# Mutating a minibinder against a grass protein

Our target is an endonuclease/exonuclease/phosphatase domain-containing protein from the PACMAD clade of grasses, possibly just one domain of it. The site consists mainly of beta strands and their neighboring loops.

Here is the target: MNLSSILVWNARGLNNKARRDCVRETILSSRADIICLQETKVSDLFPHLLLSVCGSEFDKFLTLPADGTRGGILIDWKGVVCQAISSRVDNYSVSVQFAGHDGMNWWFTGVYGPQEDELKI

And here is the starting binder, 67 residues long: MPYPETRIILPPGDVEVSRDEDGNVVIRYRDVEIIVYGPAKVEIERLPDGSPVIIIEQEPDAMIIIR

Structure prediction before any mutation:
């Protein structure tokens, strides 16, 4: 496989424990090595929250904090399995460049915010 | 109100877009399958070198699985 297994989910908030439990169960069943959660609706993703949602295997992450009750992006991945080469956090996006199995690199980006401009890469 | 987007930039190669029997969007690239569950808008753009940019606007509860 040239890409890692990935789950992306517009999860509609992580402030409720029952929701966090549902997300964790879905992540486990997906067997994904890279997780992207959209609409986290949290401005501060501290380590305890990351553990309760994704588990200890997902030890590398980047976030775009929510703006009040809107947005929030988490990209979380297993550092043992995935090699991140480059990363970027902008006002409305968070991006990671991953090494491909065959040596060809690829980009994953989550985007959220006022969409006045064309799509970002 | 904007919905979140997912963007995936892949090395040059062919991309095929279809739907499965449940109406989910399926995107194929080499041996990779991207399945979009739930309502979504999907667009494929190309960089000058032929690299596909897969753009998915995700409505609430939409899920993307790449395997």
């Amino acid at each position: 496989m040239n890409l890692s297994s990935i789950l992306v989910w517009n999860a509609r908030g992580l402030n409720n424990k029952a929701r966090r439990d549902c997300v964790r169960e879905t992540i486990l069943s997906s067997r994904a090595d890279i997780i992207c959660l959209q609409e986290t609706k949290v401005s501060d993703l501290f380590p305890h929250l990351l553990l309760s949602v994704c588990g200890s295997e997902f030890d590398k992450f980047l976030t775009l904090p929510a703006d009040g009750t809107r947005g929030g992006i988490l990209i979380d991945w297993k550092g043992v399995v995935c090699q991140a080469i480059s990363s970027r956090v902008d006002n409305y996006s968070v991006s990671v460049q991953f090494a491909g199995h065959d040596g060809m690199n690829w980009w994953f980006t989550g985007v959220y915010g006022p969409q006045e401009d064309e799509l970002k890469i | 109100m904007p919905y979140p987007e997912t963007r995936i930039i892949l090395p040059p190669g062919d991309v095929e877009v279809s739907r499965d029997e449940d109406g989910n969007v399926v995107i194929r690239y080499r041996d990779v399958e991207i399945i979009v569950y739930g309502p979504a808008k999907v667009e494929i753009e190309r960089l000058p070198d032929g690299s596909p940019v897969i753009i998915i606007e995700q409505e609430p509860d939409a899920m993307i699985i790449i395997r």

The binder's first strand pairs with the target from Trp107 to Val111, and its last strand with the target from Ile6 to Asn10. Each design is made from, and compared with, the current leader, which we call the incumbent. Every structure, and every gain, loss or tie, is computed rather than measured.

## Arg7 to Gly and Arg67 to Phe

Binder Arg7, in the first strand, makes a backbone hydrogen bond with target Thr109 and rests against Val111. Arg67, ending the last strand, has no lasting contact. These mutations are expected to weaken binding.

Gly7 keeps the backbone bond but loses Val111, Phe67 finds no partner, and binder Glu5 now sits near the like-charged target Glu118. Glycine's flexibility may loosen the strand, though either mutation could be responsible.

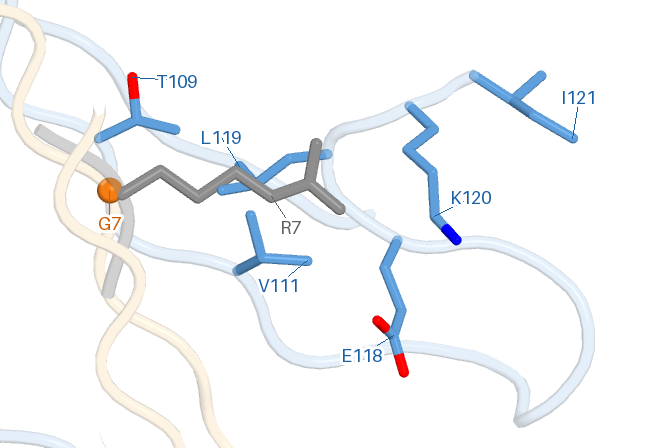
Arg7 to Gly near target Thr109 and Val111, with the old side chain gray, the new one orange and target residues blue. Here and below, any dashes link polar atoms that lie close in one sampled model; some don't hold up in repeat predictions, and the text doesn't count them.

## Arg7 to His

Now we change only binder Arg7, the partner of target Thr109 and Val111. Relative to the incumbent, predicted binding is essentially unchanged.

Histidine preserves both interactions, suggesting that arginine's charge is dispensable here. We keep arginine.

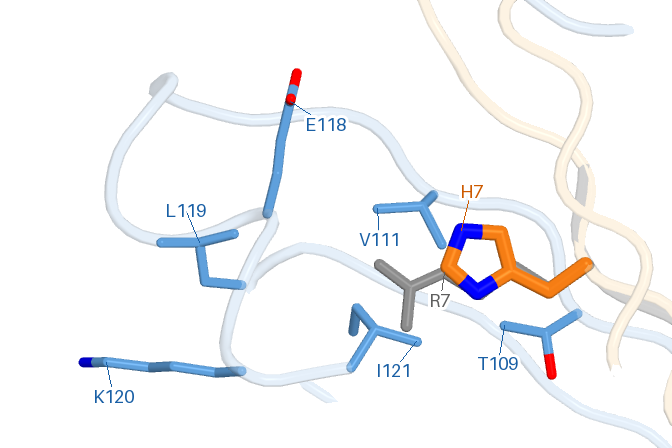
Arg7 to His near target Thr109 and Val111.

## Glu5 to Pro and Pro12 to Thr

Binder Glu5, in the first strand, bonds through its backbone to target Gln38 and Val111, while Pro12 sits in a loop without a stable contact. Predicted affinity decreases sharply.

Pro5 loses both bonds and only grazes Val111, Thr12 engages nothing, and the binder shifts. Proline has no backbone amide hydrogen to donate, so broken strand pairing is the likely cause, although it is not tested alone.

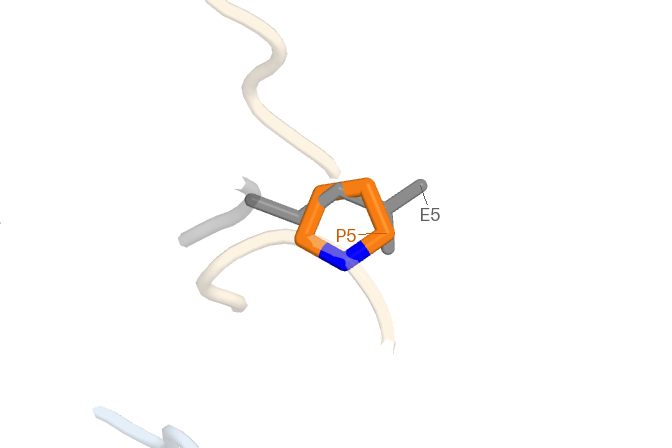
Glu5 to Pro, with the old binder overlaid on the new pose and no target residue close enough to draw.

## Pro2 to Arg and Thr6 to Gln

Binder Pro2, in the opening loop, brushes target Tyr112, Gly113 and Gln115. Thr6, in the first strand, lies against target Val8 and Phe108. We expect this pair to weaken binding.

Arg2 only skims Gly113. Gln6 keeps its neighbors, but elsewhere binder Arg7 leaves target Val111, Leu10 leaves Leu3, and Asp61 loses its backbone bond to Asn10. Losing rigid proline or strand-favoring threonine could unsettle the fit.

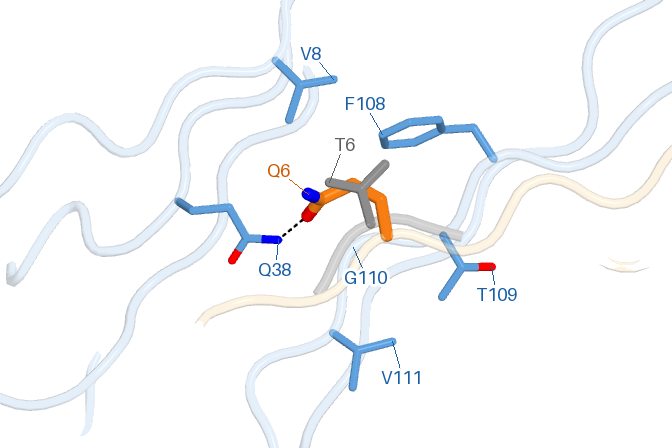
Thr6 to Gln near target Val8 and Phe108.

## Ile9 to Leu and Leu10 to Glu

Further along that strand, binder Ile9 touches target Trp107 and pairs with its backbone, and Leu10 touches target Leu3. Against the incumbent, modelled binding deteriorates severely.

The binder adopts another pose, in which neither position holds a contact. A charge on a hydrophobic surface is a plausible cause, but leucine also favors strands less than isoleucine does.

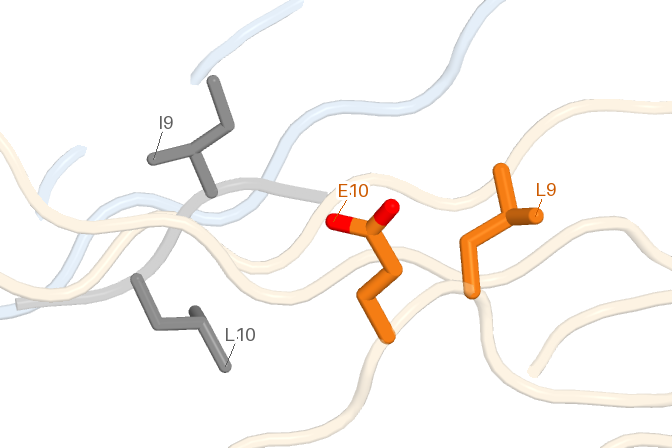
Ile9 to Leu and Leu10 to Glu, with the old binder overlaid on the new pose and no target residue close enough to draw.

## Ile55 to Glu

Binder Ile55, in the sixth strand, has no persistent contact with the target. Computed affinity is roughly maintained.

Glu55 makes none either, which probably explains the tolerance. The incumbent stays.

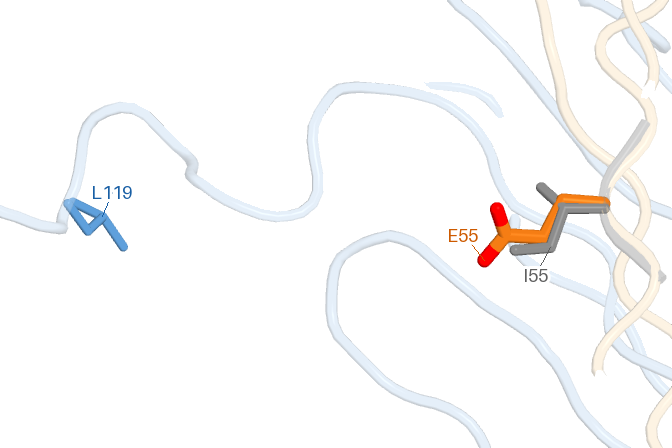
Ile55 to Glu near target Leu119.

## Glu5 to Asp

We return to binder Glu5 and its backbone bonds with target Gln38 and Val111. Shortening it is expected to leave binding about as it is.

Asp5 retains both bonds, nestles against Val111 and adds a hydrogen bond to target Gln115. These extra contacts bring no clear predicted benefit, so glutamate remains.

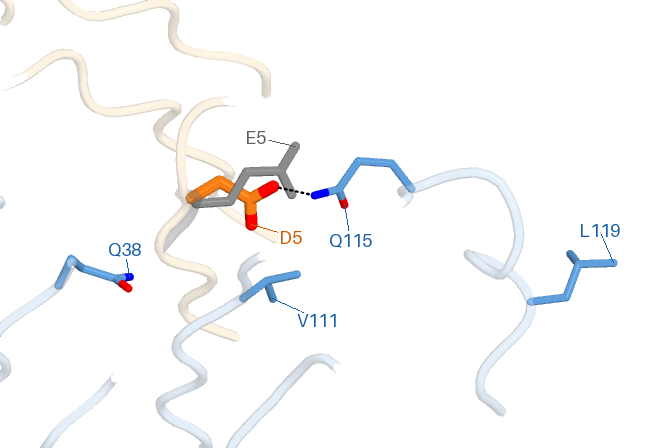
Glu5 to Asp near target Gln38, Val111 and Gln115.

## Pro60 to Glu

Binder Pro60, in the loop before the last strand, leans on target Arg12. Predicted binding stays level with the incumbent.

Glu60 also leans on Arg12, but no salt bridge appears. Opposite charges apparently need more than proximity, and we keep proline.

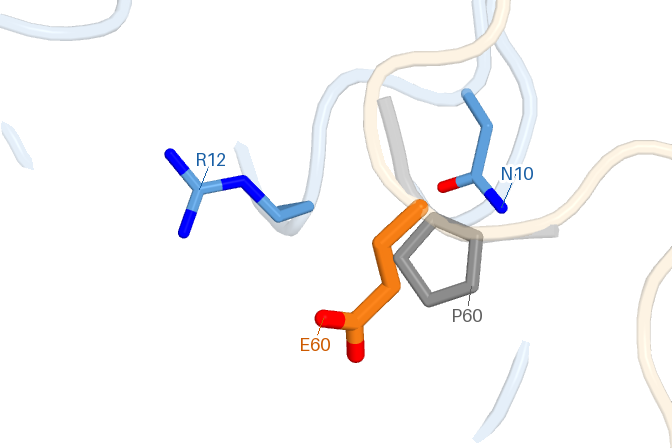
Pro60 to Glu near target Asn10 and Arg12.

## Pro2 to Ala and Leu10 to Glu

Binder Pro2 lightly touches the target loop around Gly113, and Leu10 meets target Leu3. Modelled affinity falls steeply.

The binder cannot be placed reliably, so we have no contacts to interpret. Both designs carrying Glu10 fare very poorly, which points toward that charge without isolating it.

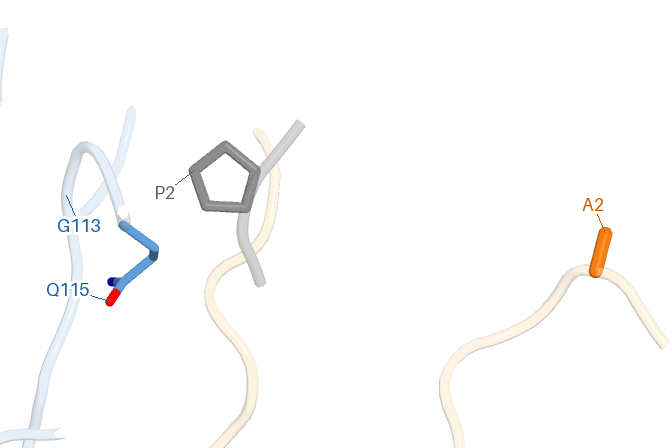
Pro2 to Ala, overlaid on the incumbent's pose, near target Gly113 and Gln115.

## Glu5 to Ser

Next, binder Glu5, anchored to target Gln38 and Val111, becomes small and neutral. This mutation is expected to weaken binding.

Ser5 keeps its backbone bonds, and binder Gln58 gains a hydrogen bond to target Gln38. However, binder Asp61 and Ala62 lose their backbone pairing with target Asn10. The cost may therefore arise on the other interface strand.

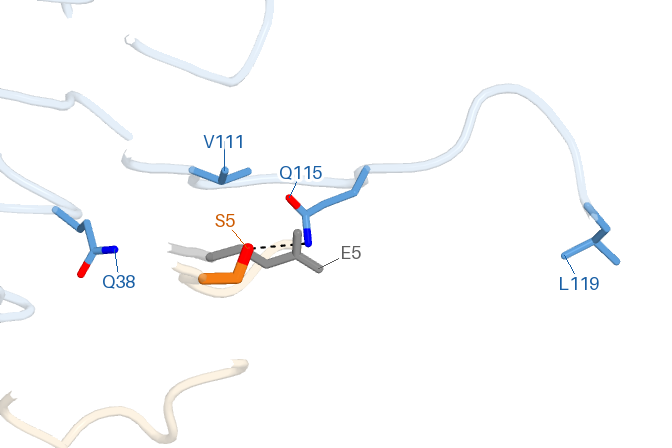
Glu5 to Ser near target Gln38, Val111 and Gln115.

## Glu43 to Tyr and Glu59 to Gln

Binder Glu43, in the fifth strand, does not engage the target, while Glu59, in a loop, bonds through its backbone to target Asn10. Relative to the incumbent, computed binding hardly moves.

Tyr43 stays uninvolved and Gln59 keeps the bond, which presumably needs no particular side chain. Neither is adopted.

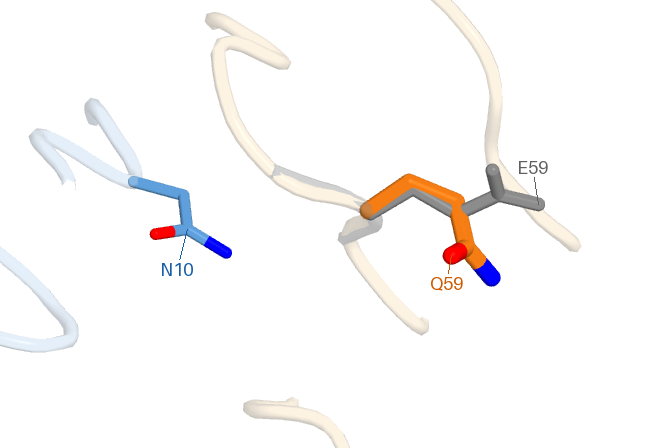
Glu59 to Gln near target Asn10.

## Glu5 to Leu and Leu10 to Met

Binder Glu5 bonds to target Gln38 and Val111, and Leu10 rests on target Leu3. With these replacements, predicted affinity is about maintained.

Leu5 keeps the backbone bonds and adds packing with Val111. Met10 trades Leu3 for a glancing touch of target Trp106, while binder Arg7 and Ile9 lose their packing. Gains and losses may cancel, and the incumbent stays.

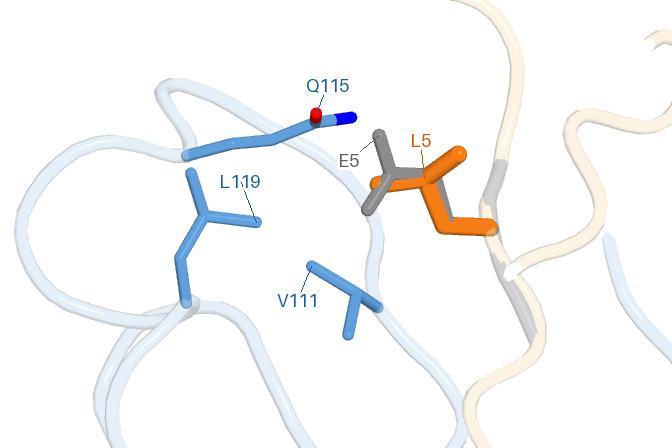
Glu5 to Leu near target Val111, Gln115 and Leu119.

## Arg7 to His and Ala62 to Val

Binder Arg7 contacts target Thr109 and Val111, and Ala62, in the last strand, pairs with the backbone of target Asn10. Together, these mutations are expected to improve binding, and this design becomes the incumbent.

Both positions keep the same partners, so their contacts do not explain the gain. Because His7 alone was neutral, we suspect Val62, whose branched side chain may stabilize the strand, though the two could act together.

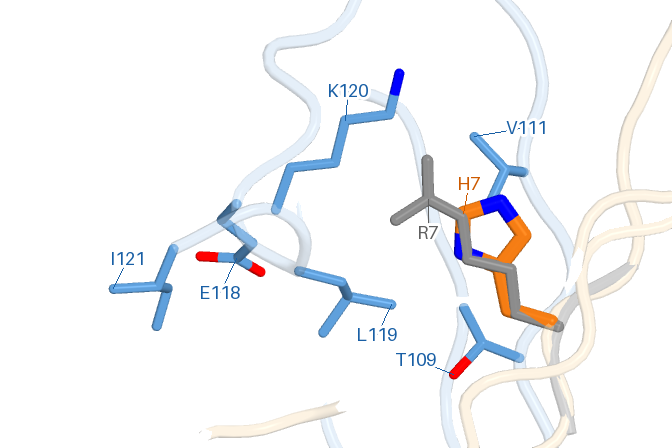
Arg7 to His, in the design also carrying Val62, near target Thr109 and Val111.

## His7 to Trp and Val32 to Phe

Binder His7 pairs with target Thr109 and touches Val111. Val32, in the fourth strand, touches target Leu3. Against the new incumbent, predicted binding deteriorates.

Yet contacts grow: Trp7 also reaches target Glu118 and Leu119, and Phe32 adds target Asn2. The bulky rings may introduce strain, but the contacts do not show which is at fault. We retain His7 and Val32.

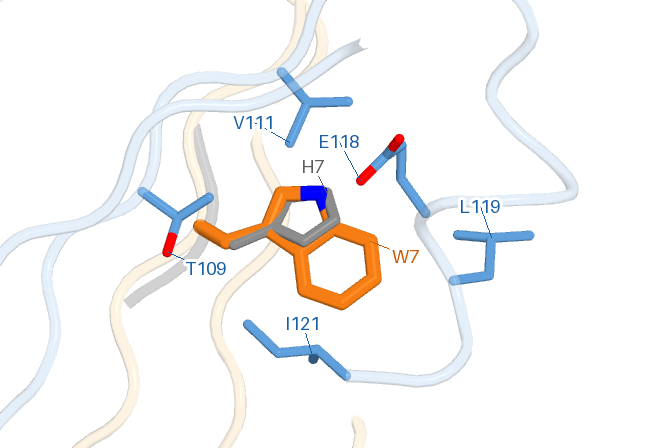
His7 to Trp near target Val111, Glu118 and Leu119.

## Leu10 to Phe

Binder Leu10, late in the first strand, sits against target Leu3. Computed affinity increases, and this design takes over as incumbent.

Phe10 spans target Met1, Leu3 and Trp106. Nearby, binder Val32 reaches target Met1, and Asp31 bonds to the backbone of target Asn2. The ring probably fills this hydrophobic patch more completely than leucine or methionine, while glutamate would be poorly suited to it.

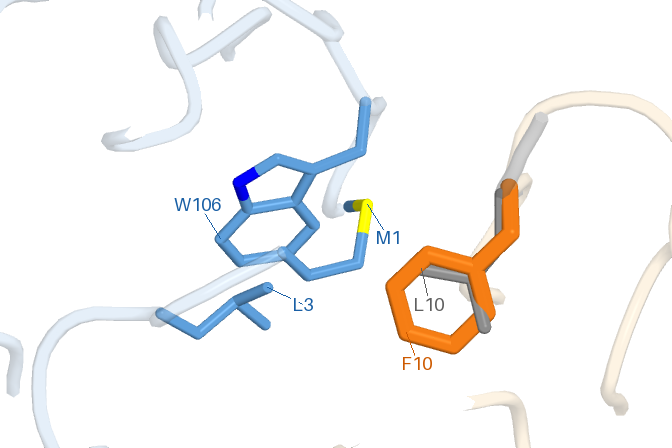
Leu10 to Phe near target Met1, Leu3 and Trp106.

## Glu5 to Val

Binder Glu5 still holds target Gln38 and Val111 through its backbone. Valine here is expected to weaken binding, so glutamate stays.

Both bonds survive, leaving the loss unexplained by contacts. Polarity alone seems an unlikely reason, since aspartate and leucine were tolerated while serine was not. Side-chain shape may matter more.

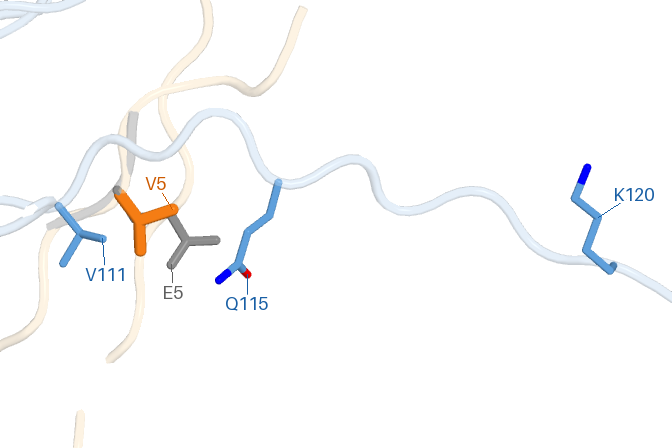
Glu5 to Val near target Val111, Gln115 and Lys120.

## Glu59 to Arg

Here we reverse the charge of binder Glu59, whose backbone bonds to target Asn10. Modelled binding remains close to the incumbent's.

Arg59 loses that bond and only brushes Asn10, suggesting that this loop contact contributes little. The mutation is not carried forward.

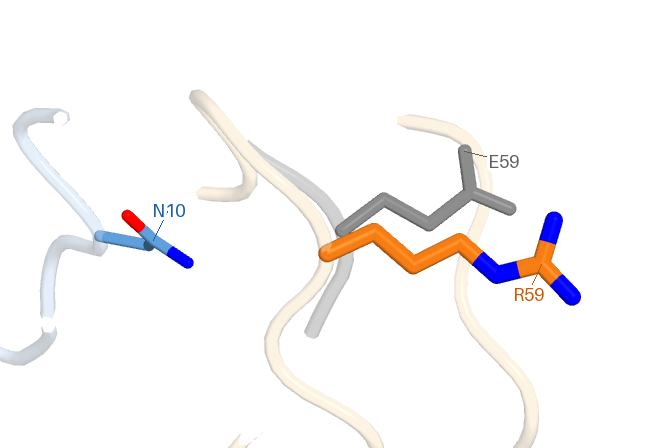
Glu59 to Arg near target Asn10.

## What this target wants

The best design overall carries Arg7 to His, Leu10 to Phe and Ala62 to Val. It is predicted to bind far better than the starting binder, with a confidently modelled interface.

Its sequence is: MPYPETHIIFPPGDVEVSRDEDGNVVIRYRDVEIIVYGPAKVEIERLPDGSPVIIIEQEPDVMIIIR

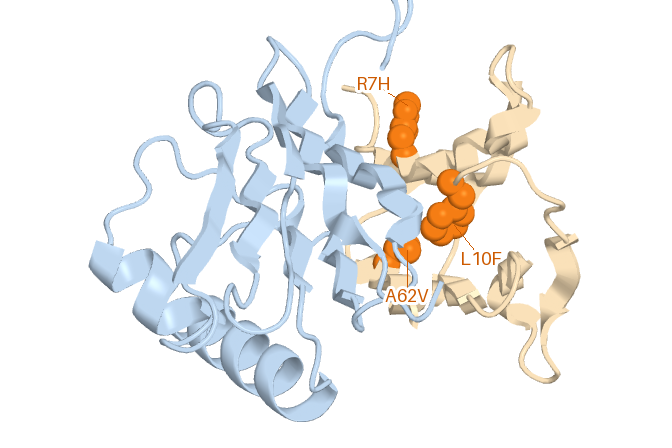
The whole final complex, with the target pale blue, the binder pale orange and the side chains that differ from the start as orange spheres.

Above all, the predictions favor intact backbone pairing on both sides. Binder positions 5, 7 and 9 pair with target Val111, Thr109 and Trp107, while positions 61, 62, 64 and 66 pair with target Asn10, Val8 and Ile6. Strand-friendly side chains appear to suit these stretches, including the retained Thr6 and Ile9, and probably Val62.

Around that framework, they favor phenylalanine at binder position 10, against target Met1, Leu3 and Trp106. Position 7 accepts histidine or arginine against Val111, and position 5 accepts glutamate, aspartate or, in one combination, leucine. Binder Asp61 forms salt bridges with target Arg12 and Arg19, although it was never varied. Positions 43, 55, 59 and 60 tolerate the changes we see.

The predictions disfavor serine and valine at position 5. From paired mutations, they also caution against proline at 5, glutamate at 10, glycine at 7, and large rings at 7 and 32 together. Added contacts alone do not ensure better predicted binding: the favored side chains cover the hydrophobic patch while leaving both strands paired.